# Mutating a minibinder against a CutC homolog

The target is the copper homeostasis protein cutC homolog from campanulids, or possibly one domain of it.

Target sequence: MGLRSKLLVCATLECESKEEMMASMEKAKGEGADLVELCIDSMSFSHISEVEHLLKRRTLPSIVSFRLKVS

Starting minibinder sequence: MAVERLSLADLEAIIRRARRRGGRSINLVEDATGRYLWVLDADGSARWYRITREQAEALARRFPGIRMYRAVGLSIEEADRFFRRRARRQ

Predicted structure:
């Protein structure tokens, strides 16, 4: 018991749309994830407002990850 | 935890040194409190350097492929553990 932490399971999610990301987050939660990494590299920067909307609806602690696109 | 402010040149030197230990030894991080460069040193300790938005953009341009993170709903300590765990897998 004392050998495990509360953040034992992190699921990394990479999806092209907000809807897919939300569905994947729900699946990860149901499978026991404690935290999700939301990889948005496949979403364009024109969807930044969608990232904020996604985070407001999150069902798990979230770390959004990406690489800055040049130009 | 200790948070330092450095020049862009000093930050670049830190990144070049840390990248020799693997790309997962450096991360650009944003949360509700600000923007940071997270670095895992050779001794396994982590350092957090506060940076401006302009510095973060310059570092991302200088070091293509550096990952950027925005942490929501977790503490700095929880984010630190996440980054350390990722680095161990490299």
């Amino acid at each position: 018991m004392g050998l495990r932490s509360k953040l034992l399971v992190c699921a990394t999610l990479e999806c092209e749309s907000k809807e897919e990301m939300m569905a994947s987050m729900e699946k990860a939660k149901g499978e026991g994830a404690d935290l999700v990494e939301l990889c948005i590299d496949s979403m364009s920067f024109s969807h930044i407002s969608e990232v904020e909307h996604l985070l407001k609806r999150r069902t798990l602690p979230s770390i959004v990850s990406f690489r800055l696109k040049v130009s | 935890m200790a948070v330092e402010r450095l020049s862009l040149a000093d930050l670049e030197a830190i990144i070049r040194r840390a990248r020799r230990r693997g790309g997962r030894s450096i991360n650009l991080v944003e949360d509700a409190t600000g923007r940071y460069l997270w670095v895992l040193d050779a001794d396994g300790s982590a350092r957090w350097y506060r940076i401006t938005r302009e510095q973060a953009e310059a570092l991302a341009r200088r070091f293509p492929g550096i990952r950027m993170y925005r942490a929501v709903g977790l503490s700095i300590e929880e984010a630190d553990r996440f980054f350390r765990r990722r680095a161990r897998r490299q």

All structures and binding outcomes here are computed predictions, not measurements.

## I66V, R70M, L74F and R85W

Binder I66 grazes target F66 and R67, while R70 forms a salt bridge with target E52. Binder L74 contacts target L35, P61 and I63, and R85 hydrogen-bonds to target L8's backbone. Do these four mutations improve or worsen predicted binding?

Result: They worsen it, so the starting sequence remains the working design.

M70 trades its salt bridge for contact with target F66, F74 adds target S62, and W85 trades its hydrogen bond for contact with target C10. No single mutation can be blamed.

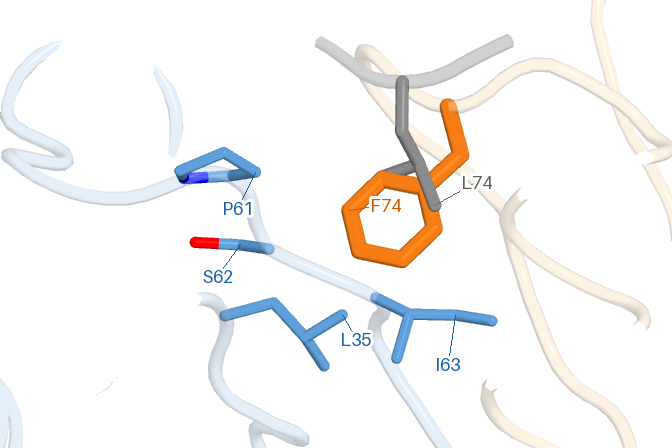
Binder L74F, with the old side chain gray, the new one orange, and target L35, P61, S62 and I63 blue. In every panel, a dashed line is a polar contact in that particular model; only those that persist from model to model count as bonds in the text.

## R67P

Binder strand residue R67 forms a salt bridge with target D41 and a hydrogen bond with target S65. Is proline likely to strengthen binding?

Result: No, it is predicted to weaken it.

P67 makes no lasting target contact. Losing the polar partners probably matters, and proline may also distort the strand.

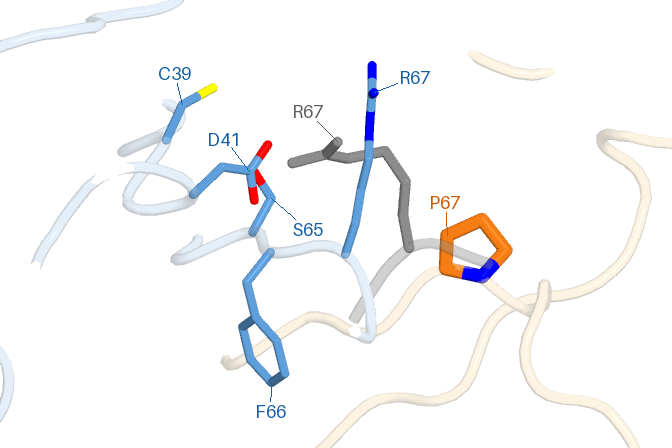
Binder R67P beside target D41, S65, F66 and R67.

## E57M, M68K, R70E and E78R

Binder M68 and R70 pair backbones with target F66 and V64, while the helical E57 and E78 make no lasting contact. Imagine this mutant: how would its affinity compare with the working design's?

Result: Predicted affinity is far lower.

No reliable bound structure emerges. Plausibly, K68 suits the hydrophobic target F66 and L68 poorly, and E70 repels target E52.

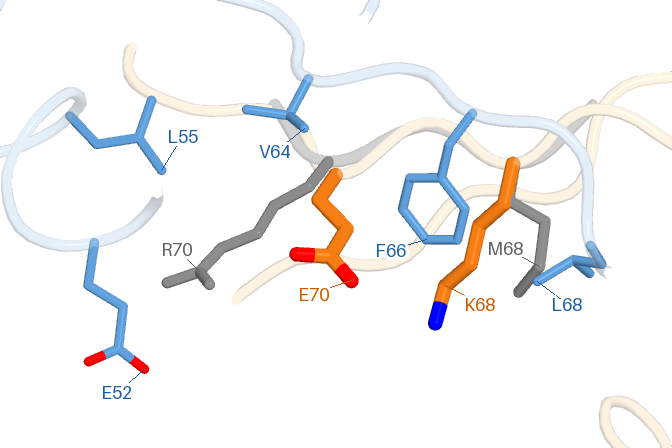
Binder M68K and R70E with target E52, V64, F66 and L68.

## E57N, R67I, M68R and R70E

Binder R67 and R70 pair with acidic target D41 and E52, M68 rests against target F66 and L68, and E57 has no partner. Does this set help or hurt predicted binding?

Result: It hurts.

The backbone hydrogen bonds survive, but both salt bridges and the methionine's packing vanish. Strand pairing apparently needs support from suitable side chains.

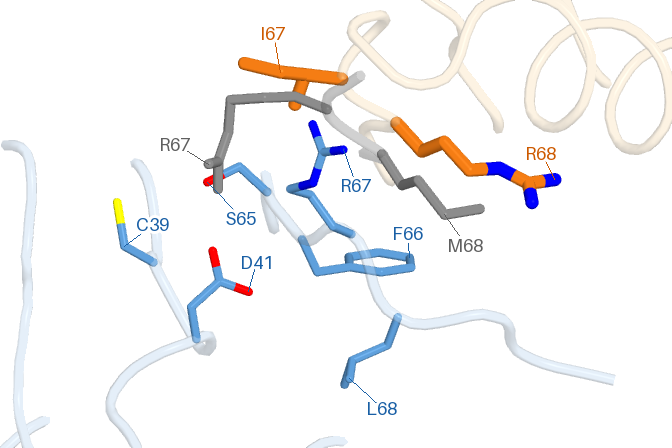
Binder R67I and M68R with target D41, S65, F66 and L68.

## R70I

Binder R70 bonds to target V64 through its backbone and target E52 through its charge. Is isoleucine likely to strengthen binding?

Result: Yes, predicted binding improves, and this mutant becomes the working design.

I70 keeps the backbone bond and settles against target F66. Binder G65 and I66 gain backbone bonds to target L68, and binder R86 gains a salt bridge to target E37. A hydrophobic, β-branched side chain, well suited to strands, seems worth more here than the original salt bridge.

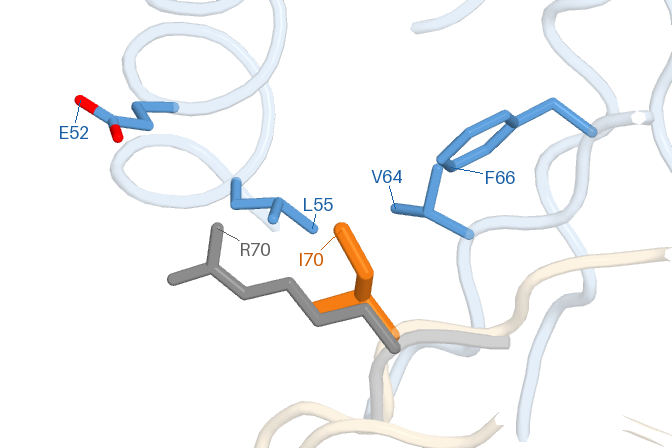
Binder R70I among target E52, L55, V64 and F66.

## R67A, V72A, L74I and F82D

Binder R67 pairs with target D41, V72 contacts target L55 and R58, and L74 meets target L35 and I63. On a binder helix, F82 covers target C10, E37 and I63. How would this mutant's affinity compare?

Result: It is predicted to be much lower.

The binder cannot be placed with confidence. The alanines probably sacrifice contacts, while D82 would put a negative charge near target E37.

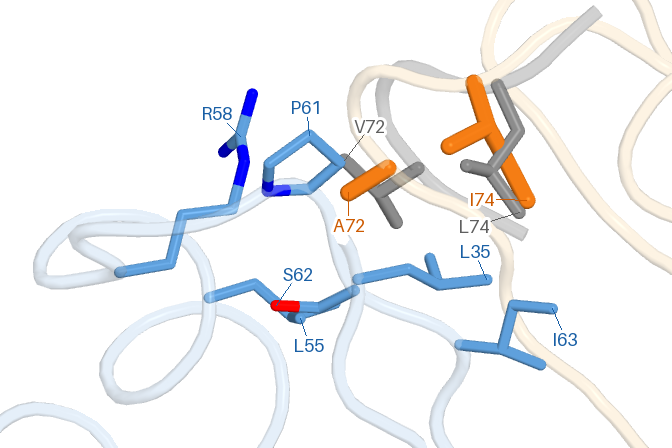
Binder V72A and L74I with target L35, L55, R58 and I63.

## G73A

Binder G73, in the loop just after the strand, brushes target R58 and P61. Does adding a methyl group improve or worsen predicted binding?

Result: It worsens it greatly.

A73 still brushes target R58, and binder F83 gains contact with target I63, so the contacts do not explain the drop. The loop may need a backbone shape that only glycine adopts easily.

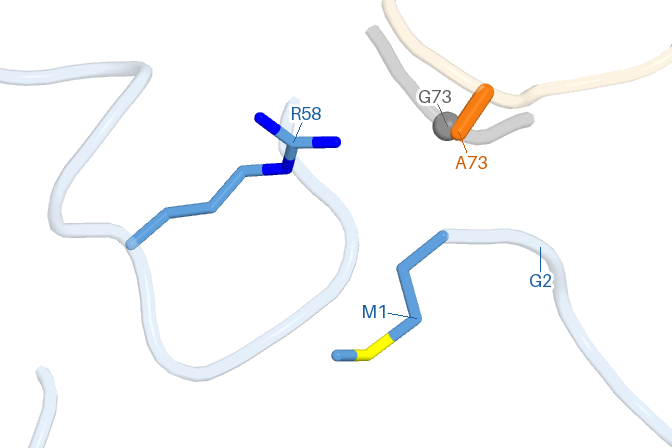
Binder G73A near target M1, G2 and R58.

## R67Y, V72Q, L74M and R81M

Binder R67 bonds to target D41 and S65, V72 lies against target L55 and R58, and L74 contacts target L35 and I63. Binder R81 has no regular partner. Are these mutations likely to strengthen binding?

Result: No, they are predicted to weaken it sharply.

Y67 loses the polar bonds and M74 leaves target L35, while Q72 keeps valine's contacts. M81 reaches target L3 and L8, apparently without offsetting the losses.

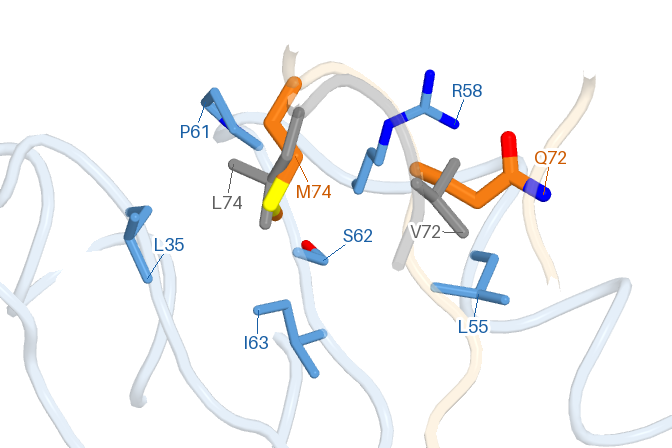
Binder V72Q and L74M with target L35, L55, R58, P61, S62 and I63.

## P64M, Y69P, I70V and V72F

Binder loop residue P64 skims target L68. Along the binder strand, Y69 contacts target I63 and S65, I70 meets target F66, and V72 meets target L55 and R58. Where would this mutant's affinity stand?

Result: Far below the working design's, by prediction.

The bound arrangement is uncertain. Proline in mid-strand may disrupt pairing, and F72 may be too bulky, but neither is tested alone.

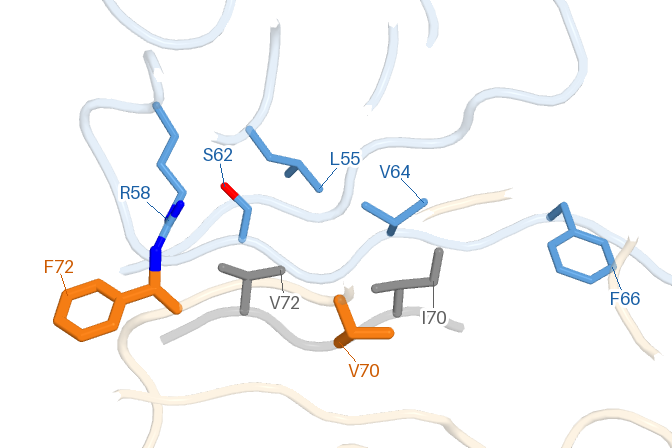
Binder V72F and I70V with target L55, R58, V64 and F66.

## R61E, I70L, L74Q and E78K

Binder R61 grazes target V70, I70 contacts target F66, L74 contacts target L35 and I63, and E78 now rests on target L8. Do these mutations improve or worsen predicted binding?

Result: They worsen it.

L70 lies against target V64 and F66, but E61 and K78 lose their former partners. Q74 exchanges hydrophobic packing for a hydrogen bond to target S62's backbone, possibly a poor trade.

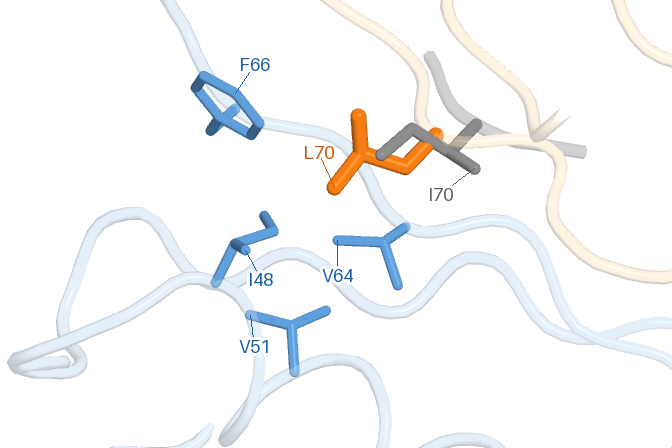
Binder I70L with target I48, V51, V64 and F66.

## Y69H

Binder Y69 lies across target strand residues I63 and S65. Is the smaller histidine ring likely to strengthen binding?

Result: Yes, binding is predicted to strengthen. Y69H joins R70I in the working design.

H69 retains target I63. Binder R67 gains a hydrogen bond to target S65's backbone, while binder G65 loses its bond to target L68. The smaller ring may let the strands settle together, though the contacts give no clear explanation.

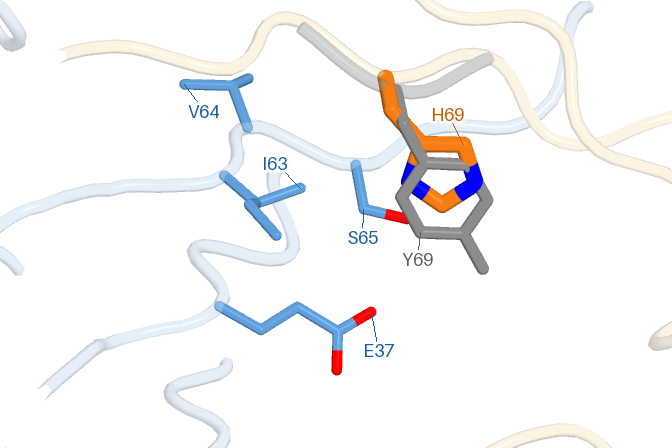
Binder Y69H with target E37, I63, V64 and S65.

## I70L, A71V, V72E and F82Y

Binder I70 contacts target F66, A71 skims target S62 and I63, and V72 meets target L55 and R58. Binder F82 covers target C10, L35, E37 and I63. Picture all four replaced: how would affinity compare?

Result: Computed affinity is lower.

L70 adds target I48, V71 presses against target I63, and Y82 hydrogen-bonds to target E37. However, Y82 leaves target C10 and L35, and E72 leaves target R58. Added polarity at these two packing positions may outweigh the gains.

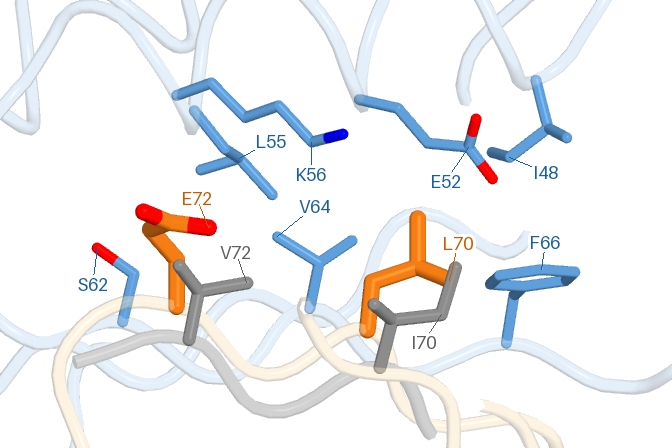
Binder I70L and V72E with target I48, L55, S62, V64 and F66.

## R85Q

From its helix, binder R85 hydrogen-bonds to target L8's backbone. Does glutamine improve or worsen predicted binding?

Result: Neither; it looks neutral, and the working design keeps R85.

Q85 makes the same bond, and binder R81 gains one to target S5's backbone. The positive charge at binder position 85 seems dispensable.

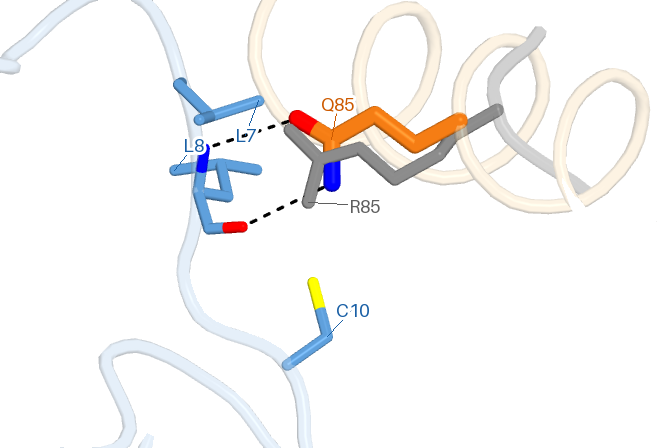
Binder R85Q with target L7, L8 and C10.

## A32E, I66L, E78D and R89Q

Binder loop residue I66 now only skims target F66, R67 and L68, while E78 contacts target L8. Binder A32 and R89 have no lasting partners. Is this set likely to strengthen binding?

Result: Yes, predicted binding is stronger, and all four mutations enter the working design.

L66 makes a backbone hydrogen bond with target L68, D78 retains target L8, and binder H69 gains target S65. Firmer pairing at the start of the strand is a plausible cause, but no mutation is isolated.

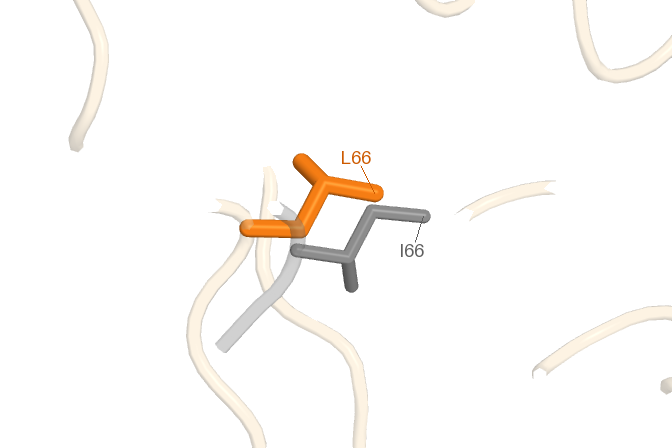
Binder I66L, with no target residue near enough to draw.

## A71E, D78E, R85Y and R86P

Binder A71 grazes target S62 and I63. On the binder helix, D78 and R85 engage target L8, and R86 now hydrogen-bonds to target T12. How would this mutant's affinity compare?

Result: Modelled affinity falls far below the working design's.

Y85 and P86 lose their target contacts, and E78 only brushes target L8. Proline may disrupt the helix, while E71 may be unwelcome near hydrophobic target I63.

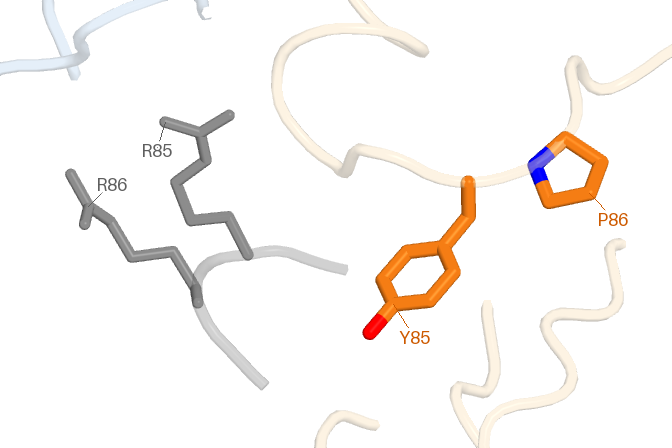
Binder R86P and R85Y, with the old binder overlaid on the new pose and no target residue near enough to draw.

## M68R, R81N, F82M and R86Y

Binder M68 lies against target F66 and L68, and R81 against target L8. Binder F82 covers the patch around target I63, and R86 bonds to target T12. Do these mutations help or hurt predicted binding?

Result: They hurt it severely.

No dependable complex emerges. Disturbing hydrophobic contacts on both strand and helix may be too much at once.

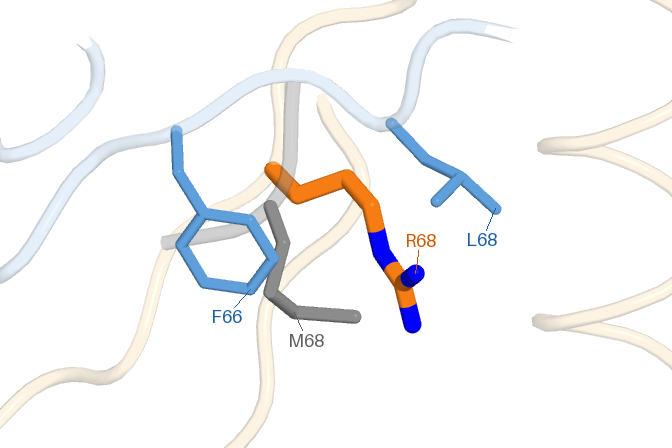
Binder M68R with target F66 and L68.

## I70S

Binder I70 pairs backbones with target V64 and leans on target F66. Is serine likely to strengthen binding?

Result: No, weaker binding is predicted, and I70 stays.

S70 keeps the backbone bond but loses target F66, which suggests that hydrophobic packing contributes to isoleucine's advantage.

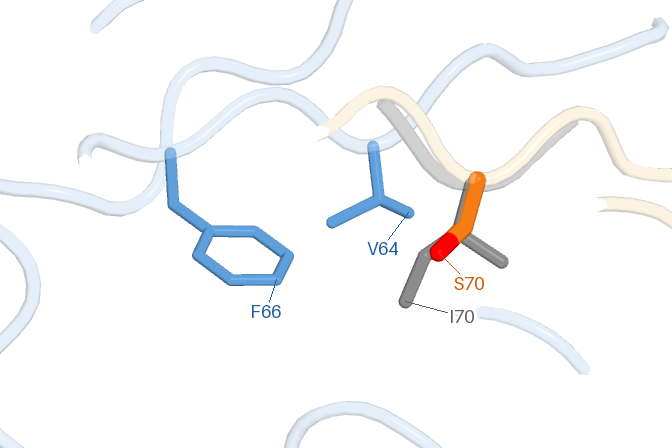
Binder I70S with target V64 and F66.

## The final design and what the target wants

The best design carries A32E, I66L, Y69H, R70I, E78D and R89Q, and its predicted binding is far better than the starting design's.

Final sequence: MAVERLSLADLEAIIRRARRRGGRSINLVEDETGRYLWVLDADGSARWYRITREQAEALARRFPGLRMHIAVGLSIEDADRFFRRRARQQ

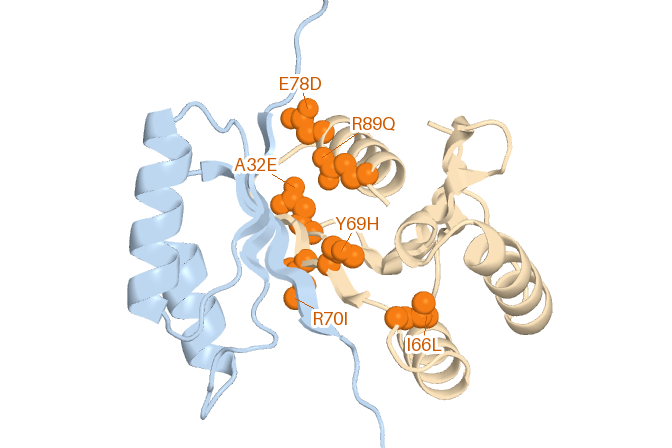
The final complex, with the target pale blue, the binder pale orange, and side chains that differ from the start as orange spheres.

The predictions favor a binder strand paired along the target's strand, with binder positions 66, 68, 70 and 72 bonding to the backbones of target L68, F66, V64 and S62. Single mutations support arginine at binder position 67 for target D41 and S65, histidine over tyrosine at 69, isoleucine at 70 against target F66, and glycine in the loop at 73.

Combined mutations give less direct support for hydrophobic binder residues: M68 against target F66 and L68, V72 against target L55, and L74 and F82 around target I63. On the binder helix, hydrogen-bond donors at 85 and 86 appear to suit target L8's backbone and T12, with glutamine serving about as well as arginine at 85.

The predictions disfavor proline at binder position 67, serine at 70 and alanine at 73. More tentatively, they argue against proline elsewhere in the contacting strand or helix, and against charged or polar replacements at binder positions 68, 72, 74 and 82.